# Mutating a minibinder against UPF0147 protein MA_0092

The target was the archaeal UPF0147 protein MA_0092.

Target sequence: MTAKVIQMSSNDSAEVIRQCLQVLDSITSDSSVPRNIRRSVNEIMDILNNESEPLFLRAASSISILEDISNDPNLPLHTRTLIWNLSSQLETIPVDE

Starting binder sequence: SRALREAIKEYFVSFAEYLLKNPQVLLYFRQNYRSRFNALQNLLLQYFFEVKRENPGLSYEEIFEIAFDRFRRDRPEDAREFERFMERKLQ

The predicted pose of the binder on its target:
């Protein structure tokens, strides 16, 4: 039995962004995370909250910054894992949203 | 490979420790299975927490070893796919 492919709708995409924002907020509150990374995470949160942009463009811009952060050698291991999860989640937002 | 498995353990144990200290973040990951990577990670988390409940005195590294062996035994295709994700991320 093959697993059913889960399709994303615009309501689901907005919910993905909301969930990502809560994880990002957790990162900004984590004192083990370097200040430059917390600043970058705040920038991602601003991008995701910018209602003047389509959801896909918000996600794509955020993914670009998350990829840069994920290569920072000073990240705690758990933070890098969170960033991988955030990127993976945002990648599910369809290009036409 | 042994090097990939050791890296996976290092990242996963750190992640699990964080989730246990931050239950609101854990709740979001438990509900979040839309991406394939996140779904596989949640599945490994289920094995990890099951082994932890059975073995409260073991270190998280020891718990991971048991959990990952169960994951591989029960769901070998999923475990191989998870290993491929991790290999890519660690490049």
């Amino acid at each position: 039995m093959t697993a059913k492919v889960i399709q994303m709708s615009s309501n689901d995409s907005a919910e993905v962004i909301r969930q990502c924002l809560q994880v990002l907020d957790s990162i900004t509150s984590d004192s083990s995370v370097p200040r430059n990374i917390r600043r970058s995470v705040n920038e991602i949160m601003d991008i995701l909250n910018n209602e003047s942009e389509p959801l896909f463009l918000r996600a794509a811009s955020s993914i670009s910054i998350l990829e840069d952060i994920s290569n920072d050698p000073n990240l705690p291991l758990h933070t890098r894992t969170l960033i991988w999860n955030l990127s993976s989640q945002l990648e599910t937002i369809p290009v036409d949203e | 490979s042994r090097a990939l498995r050791e890296a996976i353990k290092e990242y996963f144990v750190s992640f699990a420790e964080y989730l246990l200290k931050n239950p609101q973040v854990l709740l979001y990951f438990r509900q979040n299975y839309r991406s394939r990577f996140n779904a596989l990670q949640n599945l490994l988390l289920q094995y990890f927490f099951e082994v932890k409940r059975e073995n409260p005195g073991l270190s998280y590294e020891e718990i991971f070893e048991i959990a990952f062996d169960r994951f591989r035994r029960d769901r070998p295709e999923d475990a191989r796919e998870f290993e491929r994700f991790m290999e890519r991320k660690l490049q």

All structures and binding outcomes described here were computed predictions, not measurements.

## Around target W84 and Q22

The first variant changed K to L at position 89, in binder helix 5, and was a far poorer predicted binder than the starting design. K89 had rested against target W84. Lysine can lay its carbon chain along an aromatic ring while keeping its charge in water, which a branched leucine may have been unable to mimic. The variant could not be placed reliably on the target, so this explanation was tentative. The starting design remained the baseline.

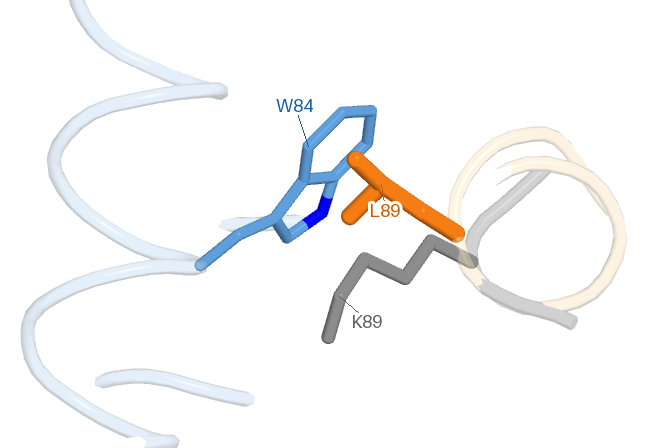
K to L at binder position 89, laid onto the earlier design's pose beside target W84, with the old side chain gray, the new one orange and the target residue blue. These views use one predicted model apiece and draw its polar contacts as dashes; a bond that most other predictions lack is treated as absent in the text.

Mutating Y to V at position 28, in binder helix 2, was predicted to be beneficial. The tyrosine had packed against target Q22 and hydrogen-bonded to it. Valine gave up that bond but lay against both Q19 and Q22 of the target, suggesting that a compact side chain fitted this stretch of helix better. The gain came even though binder F29 lost contact with target L82, and binder F37 with target S88. V28 was carried forward in the new baseline.

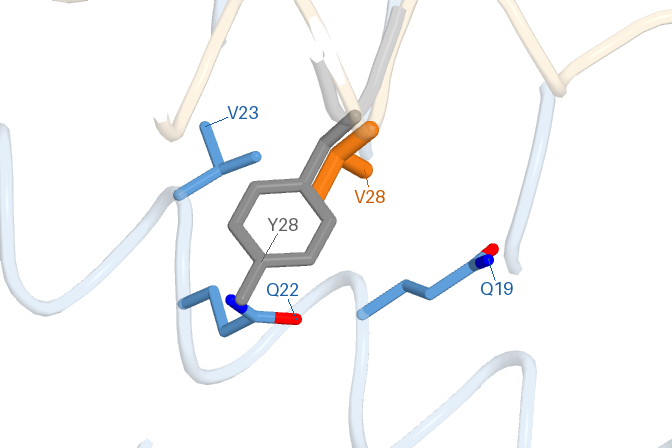
Y to V at binder position 28, with target Q19, Q22 and V23.

At the same site, V to R at position 28 was predicted to be strongly deleterious. Arginine restored the hydrogen bond to target Q22 but lost the packing against target Q19, and binder S14 no longer packed against target H78. Tyrosine and arginine both bonded to Q22 and both fared worse than valine, so fit probably mattered more here than that bond. V28 stayed.

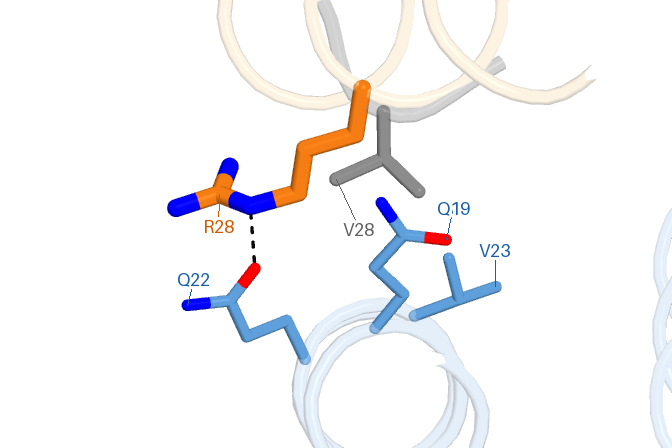
V to R at binder position 28, with target Q19, Q22 and V23.

## The binder loop and its flanking helices

Changing S to Y at position 35, in the loop between binder helices 2 and 3, gave a much poorer predicted binder, and the baseline was kept. S35 had sat against target S88, where small side chains can let the backbones approach closely. An aromatic ring may have been too large for that space, although no dependable bound arrangement emerged to show a clash.

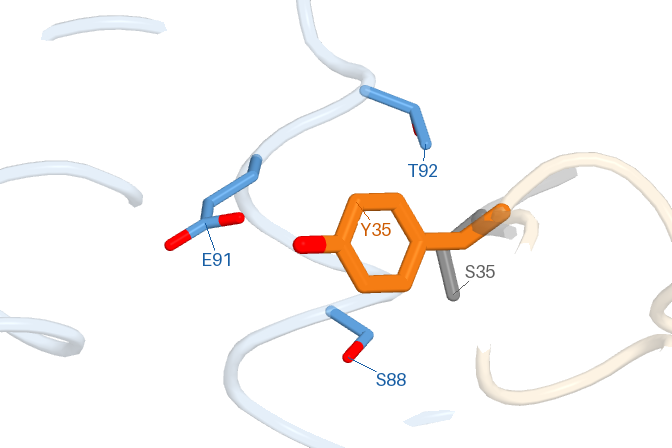
S to Y at binder position 35, with target S88, E91 and T92.

The mutation of N to S at position 38, in binder helix 3, was predicted to be highly deleterious and was dropped. Asparagine had packed against target N85 and hydrogen-bonded to its backbone. Serine still formed a hydrogen bond with N85, but the backbone bond and the packing were gone. Hydrogen bonds to the same residue need not be interchangeable, and the longer reach of asparagine probably suited this geometry.

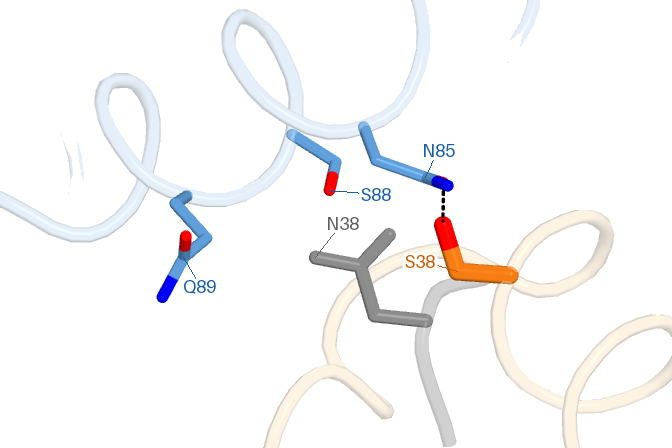
N to S at binder position 38, with target N85, S88 and Q89.

The next mutation, Q to S at position 31 in binder helix 2, was predicted to be neutral. Both side chains only grazed target Q19, which may explain why shortening the residue mattered so little. Elsewhere, binder F29 gained packing with target V23 and L82, and binder F37 with target S88, without any net benefit. The baseline retained Q31.

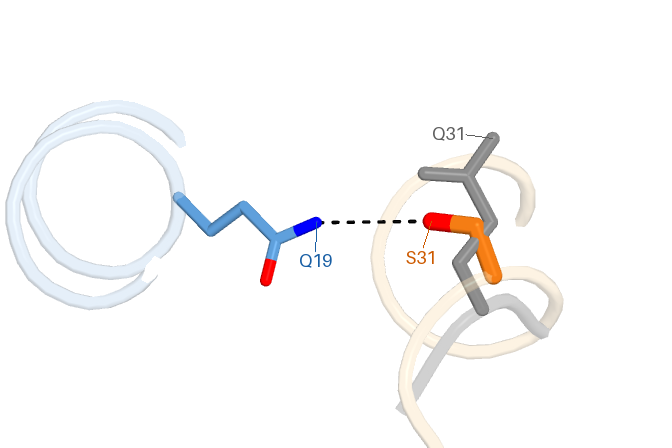
Q to S at binder position 31, with target Q19.

Back in the binder loop, S to L at position 35 produced a far poorer predicted binder. Where serine had met target S88, the contacts of leucine could not be assigned, because the modelled complex was too uncertain. An aromatic and an aliphatic replacement had now fared alike, pointing to bulk as the likely shared problem. S35 was kept.

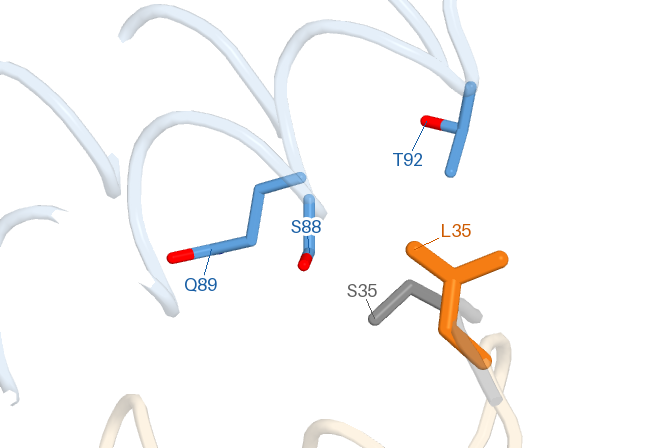
S to L at binder position 35, with target S88, Q89 and T92.

## Along the target helix from L77 to N85

In binder helix 1, Y to V at position 11 was predicted to be deleterious and was not adopted. Y11 had spanned target L77, R80 and W84 and hydrogen-bonded to R80. Valine still reached L77 and W84 but lost R80 altogether, presumably because it lacked the length and hydroxyl of tyrosine. A new hydrogen bond from binder R34 to target T92 did not make up the difference.

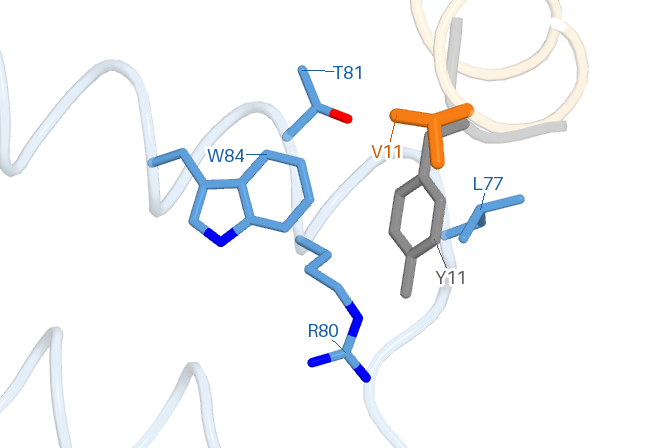
Y to V at binder position 11, with target L77, R80, T81 and W84.

The variant carrying Q to N at position 41, in binder helix 3, was a poorer predicted binder than the baseline, so Q41 stayed. Glutamine had brushed target T81 and N85, whereas asparagine, one carbon shorter, brushed only N85. Such faint contacts explained little by themselves. Binder Y11 also lost its hydrogen bond to target R80, so part of the cost may have been indirect.

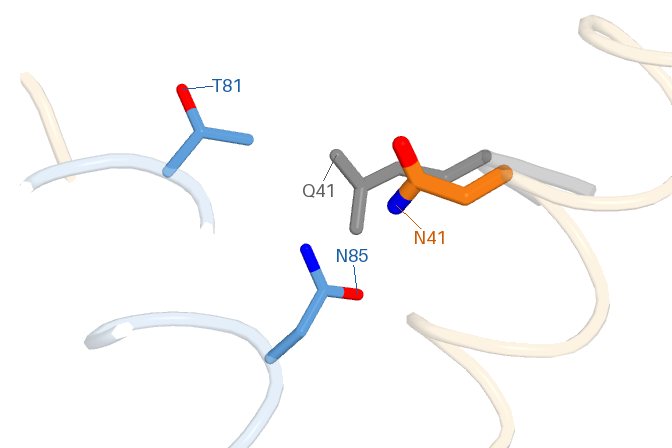
Q to N at binder position 41, with target T81 and N85.

Mutating E to G at position 10, in binder helix 1, yielded a better predicted binder. Glutamate had lain against target L77, which glycine scarcely reached, and binder R34 gained a hydrogen bond to target T92. Removing a charge from beside a hydrophobic residue may have helped. However, glycine usually destabilizes helices, and the contacts did not settle the cause. G10 joined V28 in the baseline.

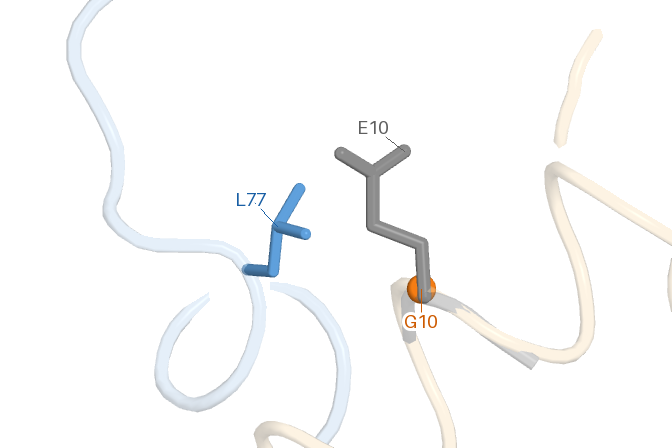
E to G at binder position 10, with target L77.

Further along binder helix 1, Y to T at position 18 was predicted to be severely deleterious and was discarded. Y18 had bridged two target helices, hydrogen-bonding to S26 on one and packing against H78 and L82 on the other. Threonine also carries a hydroxyl, but was probably too short to make that bridge. The prediction offered no trustworthy placement of the variant in which to check this.

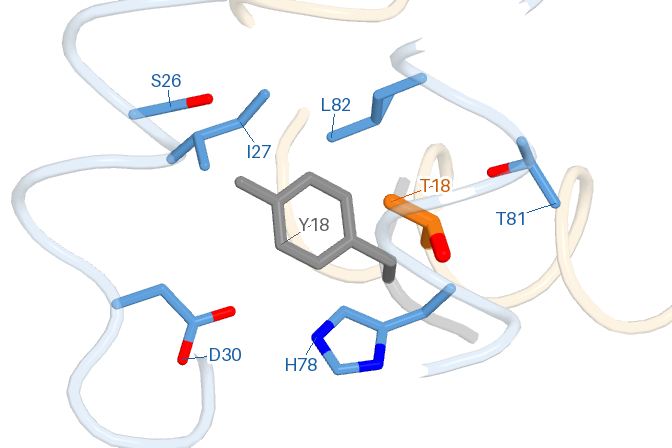
Y to T at binder position 18, with target S26, I27, D30, H78, T81 and L82.

With Y to A at position 11, the design became a much poorer predicted binder than the baseline. Alanine kept only the contact with target W84, losing both L77 and R80. A hydrogen bond between binder Q31 and target Q19, present in the baseline by this stage, also disappeared. Together with the valine variant, this suggested that the site needed the broad reach of Y11, which was retained.

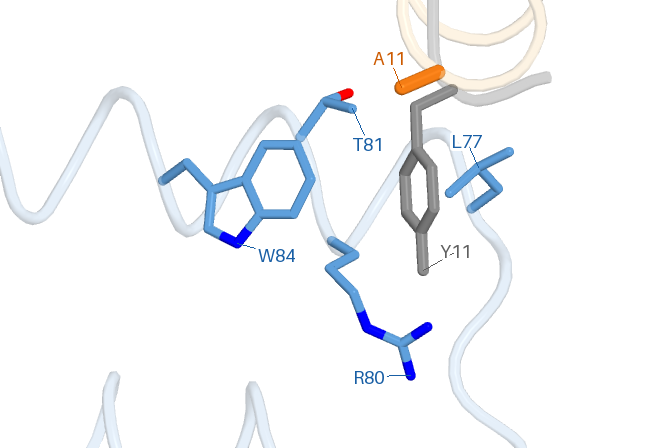
Y to A at binder position 11, with target L77, R80, T81 and W84.

## Binder helices 1 and 2 across the target face

The mutation of V to F at position 25, in binder helix 2, was predicted to be strongly deleterious. Valine had made only glancing contact with target S26 and L82, while phenylalanine packed against target Q22, V23 and S26. Binder F29 also gained contact with target V23. In exchange, binder Y18 and V28 lost their packing with target H78 and Q22 respectively, and binder Q31 lost its bond to target Q19. The ring appeared to win its contacts by displacing its neighbors, and V25 was kept.

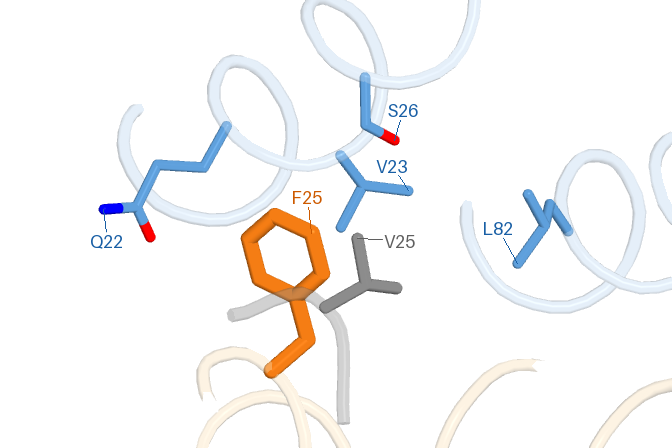
V to F at binder position 25, with target Q22, V23, S26 and L82.

Changing S to N at position 14, in binder helix 1, gave a far poorer predicted binder and left the baseline as it was. Like serine, asparagine packed against target L77 and H78 and hydrogen-bonded to the H78 backbone, so the local contacts did not explain the outcome. Farther away, binder R34 lost its bond to target T92, perhaps because the larger side chain shifted how the binder sat.

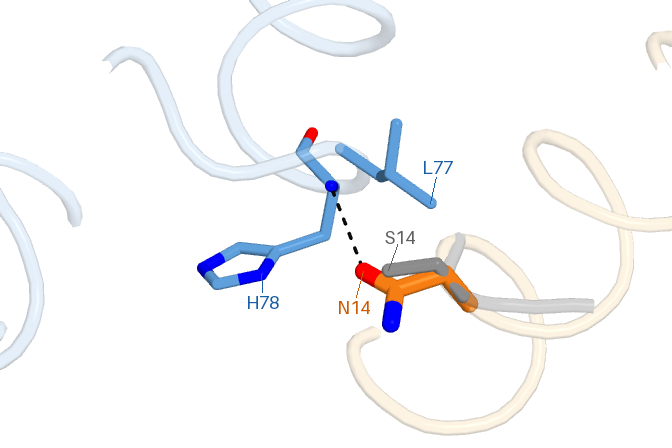
S to N at binder position 14, with target L77 and H78.

In binder helix 2, F to W at position 29 was predicted to be deleterious and was not carried forward. Both rings lay against target N85, so the larger one found no new partner, and the bond from binder Q31 to target Q19 was lost. Extra aromatic bulk may have been a poor match for the small, polar asparagine opposite.

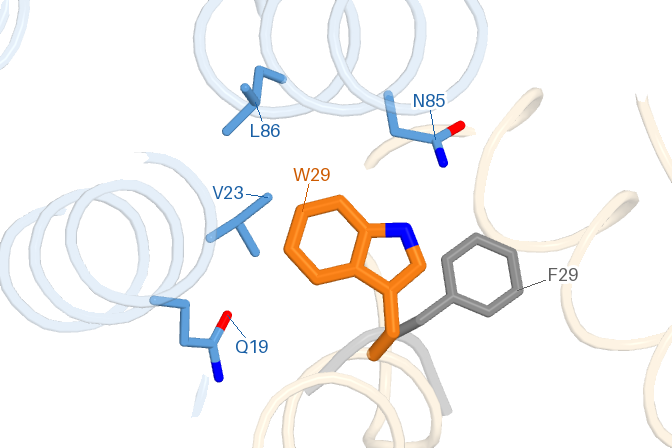
F to W at binder position 29, with target Q19, V23, N85 and L86.

The variant with S to I at position 14 was a much poorer predicted binder. Isoleucine preserved the packing against target L77 and H78 but lacked the hydroxyl to bond with the H78 backbone, and binder Q31 lost its bond to target Q19. Because asparagine had kept the backbone bond and still fared badly, small size was probably important here too. S14 remained.

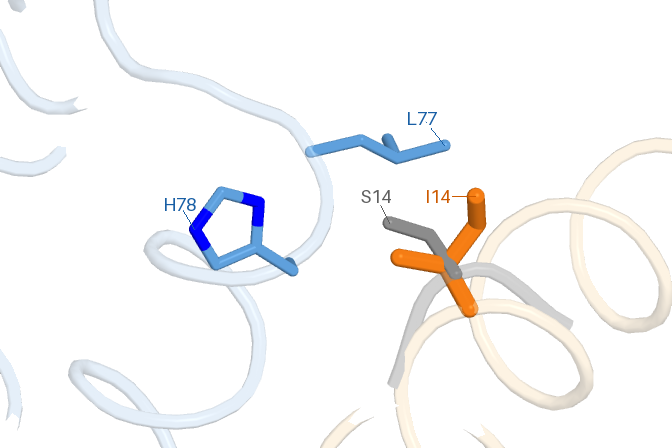
S to I at binder position 14, with target L77 and H78.

Mutating F to Q at position 29 was predicted to be beneficial. Glutamine replaced the ring's packing against target N85 with a hydrogen bond. An amide plausibly suited that polar partner better than phenylalanine or tryptophan had. Other shifts may have contributed: binder S14 gained a further hydrogen bond to target H78, binder V28 reached target V23, and binder R34 exchanged its hydrogen bonding to target T92 for a salt bridge with target D12. Q29 entered the baseline.

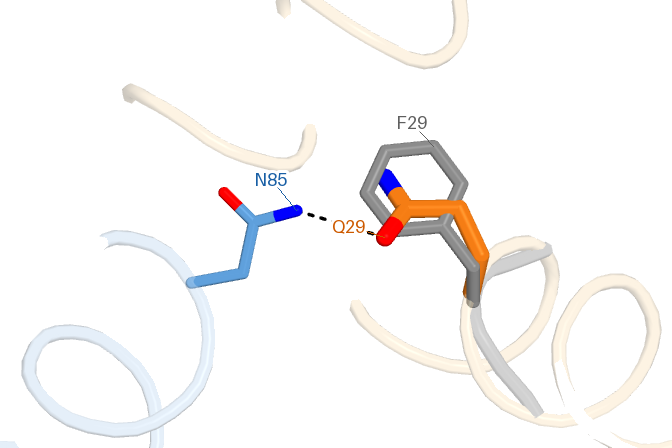
F to Q at binder position 29, with target N85.

## The interface as a whole

The best design combined E to G at position 10, Y to V at position 28 and F to Q at position 29. It was a far better predicted binder than the starting design, and its interface was modelled with confidence.

Final binder sequence: SRALREAIKGYFVSFAEYLLKNPQVLLVQRQNYRSRFNALQNLLLQYFFEVKRENPGLSYEEIFEIAFDRFRRDRPEDAREFERFMERKLQ

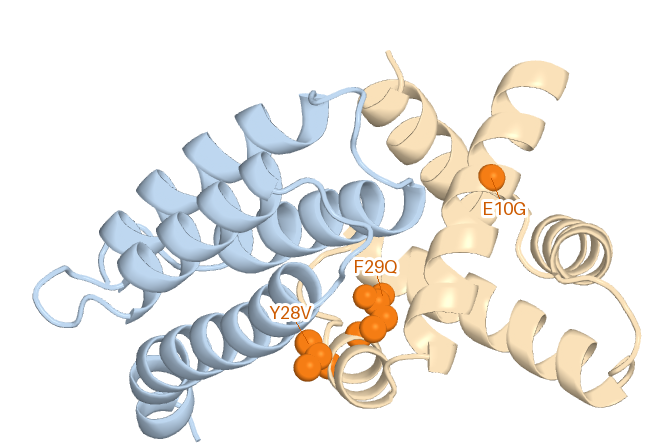
The whole final complex, with the target pale blue, the binder pale orange and the side chains that differ from the start as orange spheres.

The predictions favored aromatic residues on binder helix 1 covering the target surface from L77 to W84. Binder Y11 and Y18 each combined broad packing with a hydrogen bond, to target R80 and S26 respectively. Between them, position 14 did best as a small serine bonded to target H78, while position 10 did better as glycine than as glutamate. Binder F15 covered target T81 and L82, and binder F37, M86, K89 and L90 gathered around target W84, although of these only K89 was varied.

Around target N85, the predictions favored amides of suitable length, namely binder Q29, N38 and Q41. They also preferred compact residues where space seemed limited: valine at binder positions 25 and 28, beside the target helix running from Q19 to S26, and serine at position 35, against target S88.

The changes to avoid, by these predictions, were added bulk at binder positions 14, 25, 28 and 35, a larger ring at 29, shorter side chains at 11, 18, 38 and 41, and leucine in place of K89.